Target, an IS200/IS605 family transposase from Acinetobacter (possibly one domain of it): MTAHPHCKYNLDFTLVLKTKDNKSFFDEAMLCRVKEIVKKLSSENDIELTGFDGHENHIKLNLLMHPNLTPSKFINTLKTVTSRHLRKEFPIQQSQFYYKERVIWDRGYCLVTSGDFGHTIDTYLNNEI

Starting minibinder, 63 residues: NPPVDEIVRQAILLALMEQLGASDEEFDERFRRLRELARERVDDDDVRVEKSGNRVAIIVKDQ

The two are predicted to dock like this:
């Protein structure tokens, strides 16, 4: 197979997503399920999940993505699918934090290339963007 | 008024330029244009771009 120059350049990103209203919604079982779902969705979209760092109110994903990818589409799918699964599998915790709500994620995202973006990430997590 | 997805796409292309060995001057010039595009949006707080050296960050407030 000959290499395709425009098809062979994957980029290393960190994607940060936070919970709606920054609530401490996730426990370890939920984060395990989020990781499983993200890994499956990544493989289905030609994205490699190279790192996963879960916290009670946010996740950080290390992703290798092709530059032709539309990140907003992937991110929207990730949010929709994870929300559906968590609502079904953790109904008591869902109702305690997001009573009668289908949305568990904040609307935005923070997508950075590898680099010194700690301040940027902190600003995003604290709603100071 | 470029859509948020176009600004994000241009930021990704900028990250690719760095990987392909673009000069610092070329990167900085293209980032400057990208930041101007982001500022031209009617609601200029719904997407923001930042750089650190030849690395780029994209913050989307409302998807």
């Amino acid at each position: 197979m000959t290499a395709h120059p425009h098809c062979k350049y994957n980029l290393d990103f960190t994607l940060v997503l936070k919970t709606k209203d920054n609530k401490s919604f996730f426990d370890e079982a939920m984060l395990c399920r989020v990781k499983e779902i993200v890994k499956k969705l990544s493989s289905e979209n030609d994205i490699e999940l190279t790192g996963f760092d879960g916290h009670e109110n946010h996740i950080k994903l290390n992703l290798l993505m092709h530059p032709n990818l539309t990140p907003s589409k992937f991110i929207n799918t990730l949010k929709t699918v994870t929300s559906r699964h968590l609502r079904k599998e953790f109904p008591i915790q869902q109702s305690q934090f997001y009573y009668k709500e289908r949305v568990i994620w904040d609307r935005g995202y923070c997508l950075v290339t590898s680099g010194d973006f700690g301040h940027t990430i902190d600003t995003y997590l604290n709603n100071e963007i | 008024n470029p859509p948020v997805d176009e600004i994000v796409r241009q930021a990704i292309l900028l990250a690719l330029m760095e990987q392909l060995g673009a000069s610092d001057e070329e990167f900085d010039e293209r980032f400057r244009r990208l930041r101007e595009l982001a500022r031209e949006r009617v609601d200029d707080d719904d997407v923001r771009v930042e750089k650190s050296g030849n690395r780029v960050a994209i913050i989307v407030k409302d998807q």

The site had two parts. The binder's second strand paired with the target's strand from Tyr109 to Thr113, and nearby side chains reached the target's Phe117, Thr120, Tyr124 and Ile129. Alongside, the binder's first helix covered a largely hydrophobic patch formed by the target's Tyr9, Leu11, Phe13, Pro67 and Pro71. All structures and outcomes here were computed from models of the interface, and none was measured. The parent sequence means the best design at each point.

The first variant, with aspartate in place of Arg9 and arginine in place of Ser52, scored above the starting design. Arg9 had made no lasting contact, while Asp9 brushed the target's Leu69, Thr70 and Pro71. Arg52 lay against the target's Phe117, as serine had, and its longer side chain added a hydrogen bond to the backbone of the target's Asp116. Either change could have been responsible, and both entered the parent sequence.

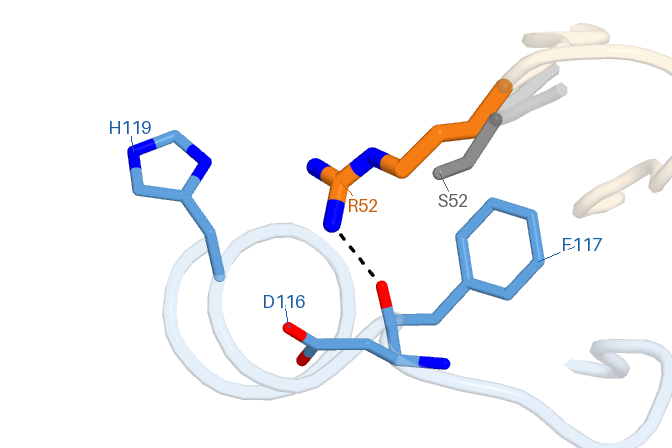
Arginine in place of Ser52 near the target's Asp116, Phe117 and His119, with the old side chain gray, the new one orange and target residues blue. Dashes in these pictures mark polar contacts in a single prediction; the discussion ignores those that don't recur across predictions.

Asparagine in place of Asp5 was expected to hurt. It kept the hydrogen bond to the target's Ser72 but no longer rested on Thr70. The binder's Gln63 gained contact with the target's Asn76, while Val8 and Ile12 lost the target's Pro71 and Pro67, respectively. Removing the charge may have altered how the helix sat.

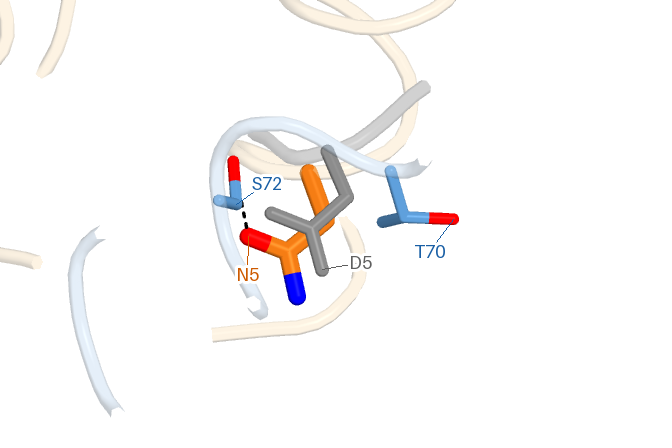
Asparagine in place of Asp5, with the target's Thr70 and Ser72.

Leucine in place of Asp9 scored below the parent sequence. Aspartate had only grazed the target's Leu69 to Pro71, but leucine found no consistent partner at all. A hydrophobic side chain probably had little to gain at this edge of the patch.

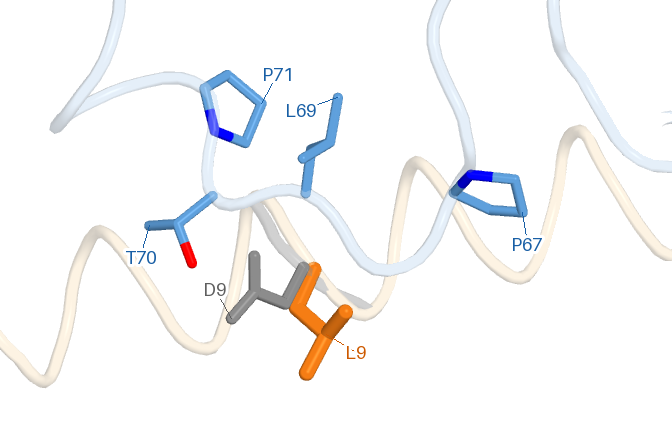
Leucine in place of Asp9, with the target's Pro67, Leu69, Thr70 and Pro71.

A variant with asparagine in place of Asp5, valine in place of Ile12 and asparagine in place of Gln63 was expected to be a weaker binder. Asn5 touched the target's Ser72 without a hydrogen bond, and Val12 kept the target's Phe13 and Pro71 but missed Pro67. Asn63 lacked glutamine's backbone hydrogen bond to the target's Arg107. New hydrogen bonds from Asp9 to the target's Ser72 apparently did not compensate. Asn5 had already scored poorly alone, so this said little about the other two changes.

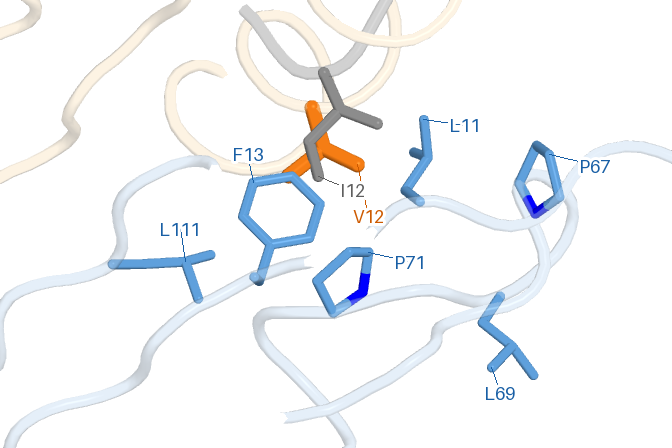
Valine in place of Ile12, with target residues including Phe13, Pro67 and Pro71.

Leucine in place of Asp9, together with leucine in place of Ile59, was predicted to be damaging. Leu9 only skimmed the target's Pro67, and Leu59 met the same target residues as isoleucine: Thr120, Tyr124 and Ile129. Leu9 could have explained the loss, leaving the effect at position 59 uncertain.

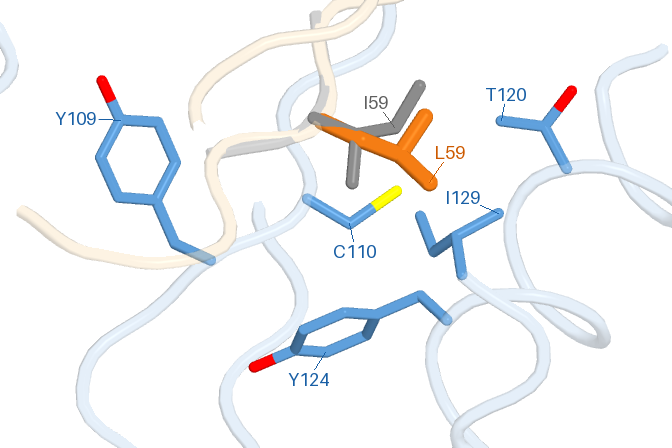
Leucine in place of Ile59, with target residues including Thr120, Tyr124 and Ile129.

With leucine in place of Ile12 and glutamate in place of Arg55, the design scored far below the parent sequence. Leu12 traded the target's Pro67 for Leu11. Glu55 kept the target's Phe117, touched Ser114 and hydrogen-bonded to Thr113. Elsewhere, Ile58 lost its packing against the target's Leu111, and Gln63 its backbone bond to the target's Arg107. The reshaped hydrophobic side chain may have disturbed the fit, or the reversed charge may have sat badly near the target's Asp116.

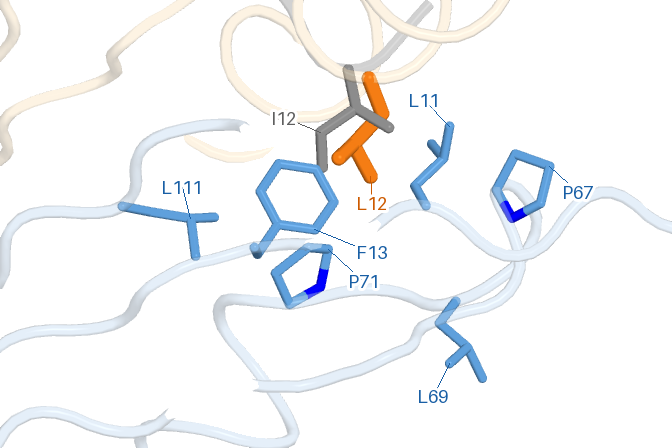
Leucine in place of Ile12, with target residues including Leu11, Phe13, Pro67 and Pro71.

Glycine in place of Leu20 was expected to weaken binding. Leucine had lain against the target's Tyr9, and glycine left that ring without its partner. Glycine also tends to destabilize helices, which may have added to the cost.

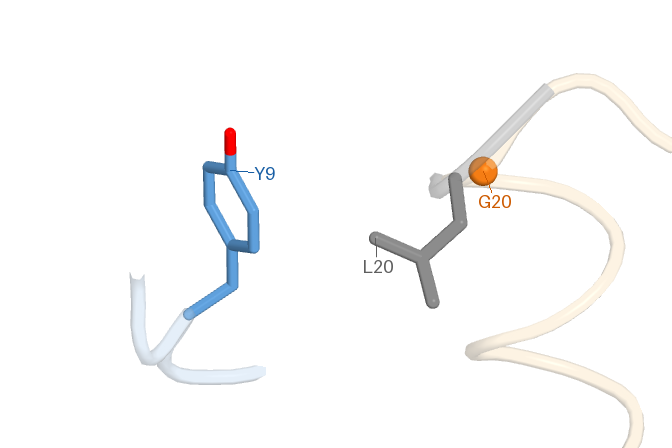
Glycine in place of Leu20, with the target's Tyr9.

Threonine in place of Leu16, combined with tyrosine in place of Arg48, was expected to hurt. Leu16 had been seated on the target's Tyr9 and Pro67, which the shorter, more polar threonine hardly reached. Tyr48 kept arginine's contact with the target's Ile129, and the binder's Ile59 picked up the target's Cys110. Poorer packing at position 16 seemed the likelier cause.

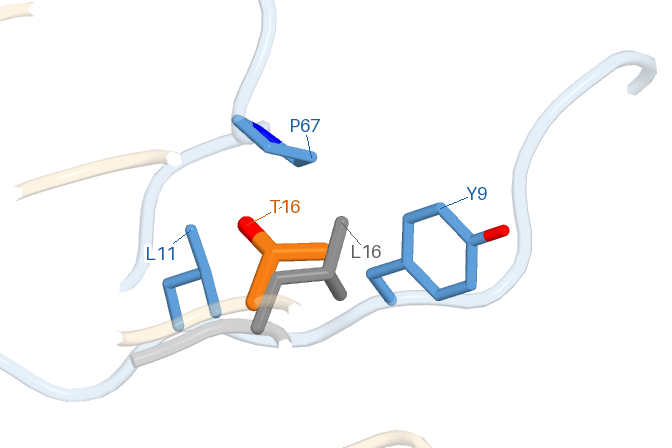
Threonine in place of Leu16, with the target's Tyr9, Leu11 and Pro67.

Valine in place of Leu16 with glutamate in place of Asp62 also scored below the parent sequence. Val16 held on to the target's Pro67 but lost Tyr9, while Glu62 preserved the salt bridge to the target's Arg107. Both replacements for Leu16 were shorter, β-branched and less suited to a helix, suggesting that leucine's reach and shape mattered, though neither was tested alone.

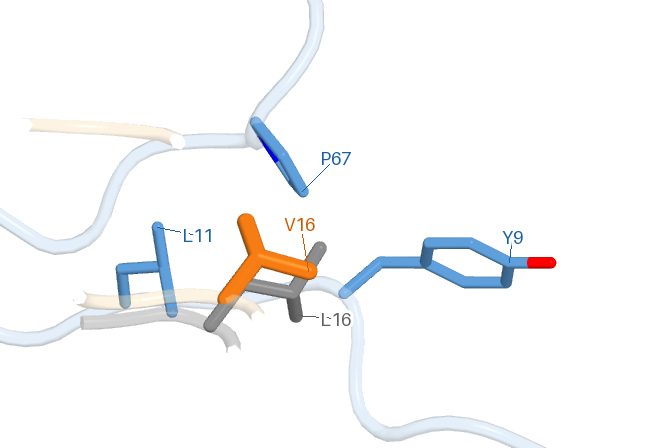
Valine in place of Leu16, with the target's Tyr9, Leu11 and Pro67.

Leucine in place of Val49, leucine in place of Val56 and asparagine in place of Gln63 were together predicted to be advantageous. Position 49 stayed clear of the target, and Leu56 kept valine's backbone hydrogen bonds to the target's Thr113. Asn63 exchanged the backbone bond to the target's Arg107 for a hydrogen bond to Asn76 and contact with Tyr109. The gain might have come from those contacts or from the leucines filling out the binder's own fold. All three were carried forward.

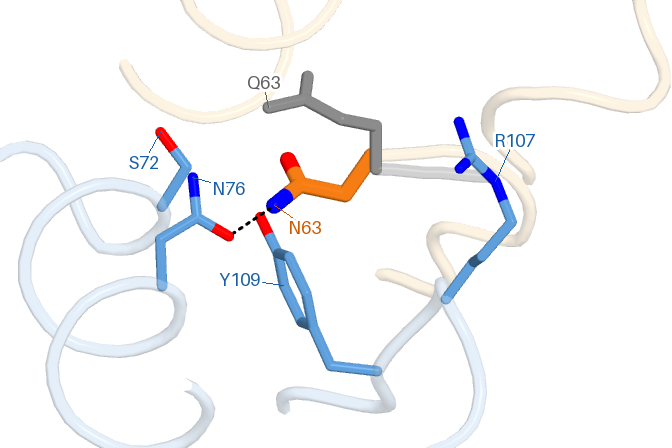
Asparagine in place of Gln63, with the target's Ser72, Asn76, Arg107 and Tyr109.

A variant carrying glutamate in place of Gln19, phenylalanine in place of Leu20 and serine in place of Asp62 was expected to bind more weakly than the new parent sequence. Glu19 drew back from the target's Leu11, Phe20 still met the target's Tyr9, and neutral Ser62 could not form the salt bridge to the target's Arg107. Losing that bridge, or placing a charge beside a hydrophobic residue, could each have contributed.

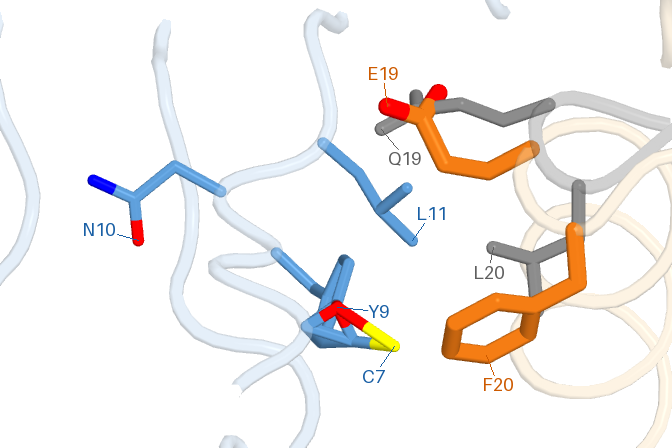
Glutamate in place of Gln19 and phenylalanine in place of Leu20, with target residues including Tyr9 and Leu11.

Glycine in place of Ala15, glutamate in place of Ala57 and threonine in place of Ile58 were predicted to be severely damaging as a set. The complex could not be modelled reliably, so only the old contacts offered clues. Ala57 had nestled against the target's Val112 and Phe117, probably a poor spot for a larger, charged group. Ile58 had covered the target's Leu111, which threonine would likely do less well. Ala15 had made only slight contact, but glycine may have loosened the helix.

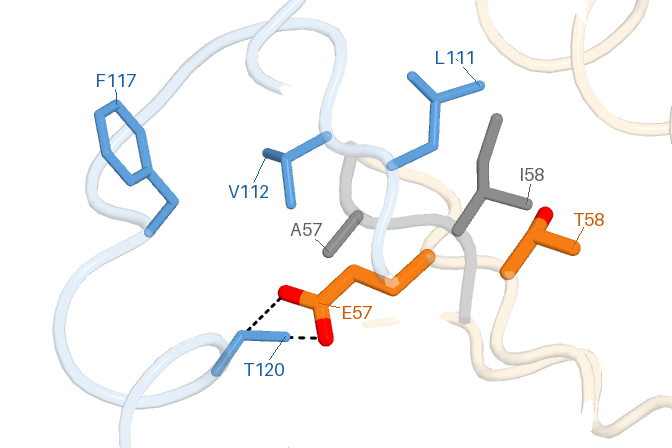
Glutamate in place of Ala57 and threonine in place of Ile58, with the target's Leu111, Val112, Phe117 and Thr120.

Glutamate in place of Asp9 plus methionine in place of Ile58 scored below the parent sequence. By now Asp9 hydrogen-bonded to the target's Thr70; the longer glutamate lost that bond, and Asp5 also came away from that threonine. Met58 kept both backbone pairing and packing with the target's Leu111, although methionine is more flexible and generally less suited to a strand.

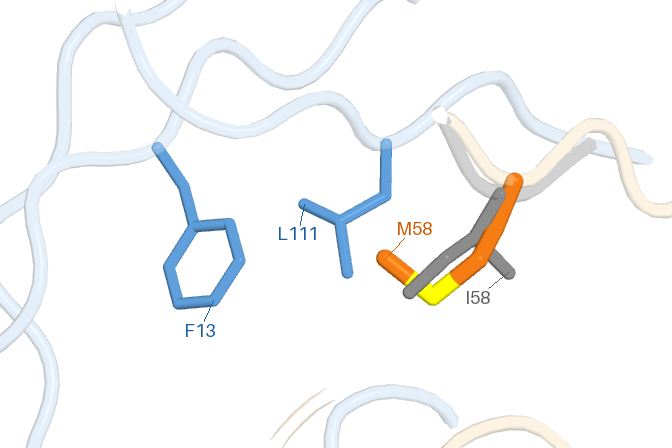
Methionine in place of Ile58, with the target's Phe13 and Leu111.

Glutamate in place of Asp9, threonine in place of Leu20 and glutamine in place of Glu50 were predicted to be tolerated, scoring about level with the parent sequence, which was retained. The same contacts with the target's Thr70 disappeared, hinting that Met58 had been the previous variant's liability, unless gains here masked a loss. Thr20 still met the target's Tyr9, and Gln50 hydrogen-bonded to the target's Thr120 without needing a charge.

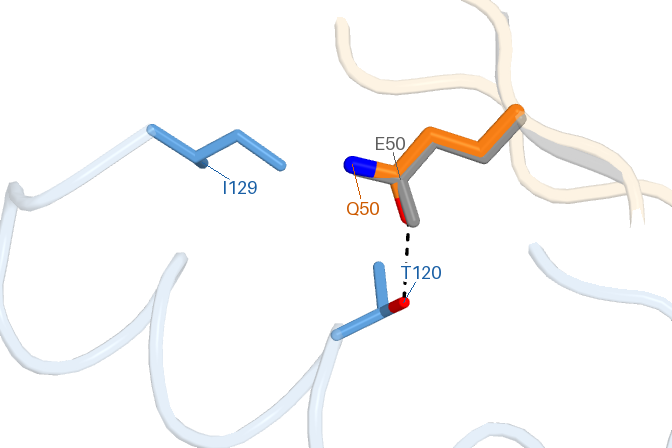
Glutamine in place of Glu50, with the target's Thr120 and Ile129.

Valine in place of Ile12, this time alone, was expected to help. One carbon smaller, it kept the target's Phe13 and Pro71 and gave up Pro67. The binder's Val8 moved from the target's Pro71 to Tyr109, and Asp9 settled against that proline. Asp5 lost the target's Thr70 and its hydrogen bond to Ser72, though it still touched the serine. The smaller side chain may have let the helix seat better, a benefit that Asn5 could have obscured earlier. Val12 joined the parent sequence.

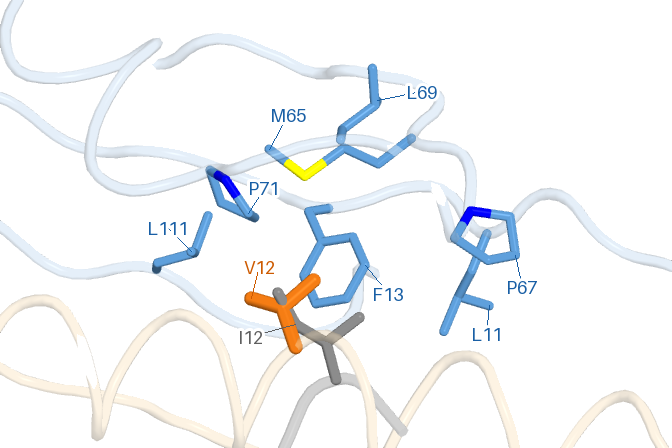
Valine in place of Ile12, with target residues including Phe13, Pro67 and Pro71.

Arginine in place of Lys61 was expected to make little difference. Both long, positive side chains lay against the target's Ile129, and the parent sequence kept lysine.

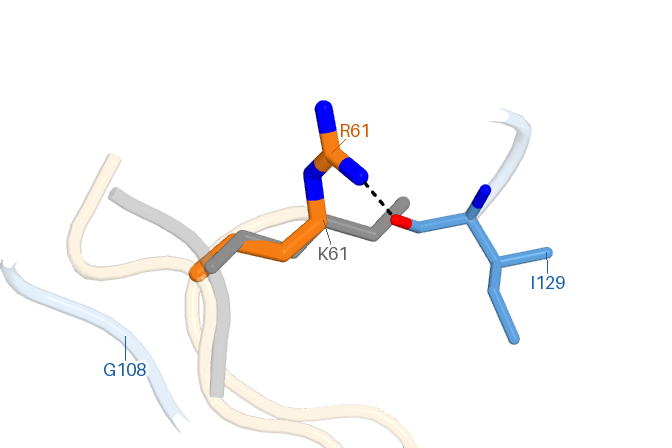
Arginine in place of Lys61, with the target's Gly108 and Ile129.

The best design overall carried Asp9, Val12, Leu49, Arg52, Leu56 and Asn63. It scored far above the start, with a confidently modelled interface.

Final sequence: NPPVDEIVDQAVLLALMEQLGASDEEFDERFRRLRELARERVDDDDVRLEKRGNRLAIIVKDN

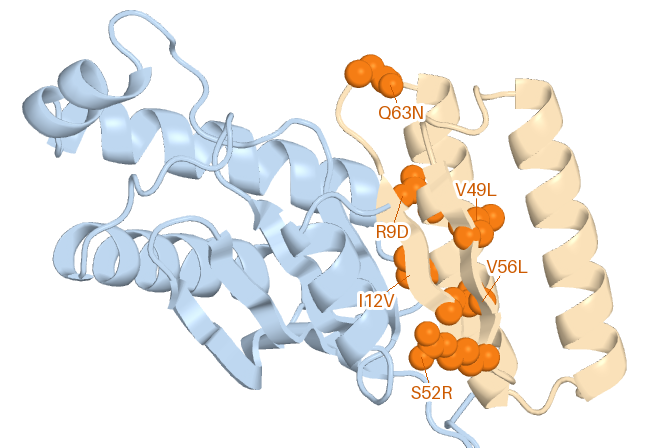
The final complex, with the target pale blue, the binder pale orange and side chains that differ from the start as orange spheres.

For this target, the predictions favored a binder strand whose positions 56, 58 and 60 paired with the target's Thr113, Leu111 and Tyr109. The best design set a small alanine at 57 against the target's Val112 and Phe117, isoleucine at 58 against the target's Leu111, and isoleucine at 59 against the target's Thr120, Tyr124 and Ile129. Arginines at 52 and 55 lay on the target's Phe117 and hydrogen-bonded to nearby backbone, while position 50 offered a polar partner to the target's Thr120. Asp62 remained beside the target's Arg107, though its final salt bridge was absent and the target's like-charged Asp106 was close.

On the helix, the predictions favored aspartate at 5 and 9 near the target's Thr70 and Ser72, compact valine at 12 on the target's Phe13 and Pro71, leucine at 16 across the hydrophobic patch, and a side chain at 20 able to reach the target's Tyr9. They argued most directly against asparagine at 5, leucine at 9 and glycine at 20. On evidence from combined changes only, they also disfavored shortening Leu16, pairing leucine at 12 with glutamate at 55, and putting charged or polar side chains at 57 and 58.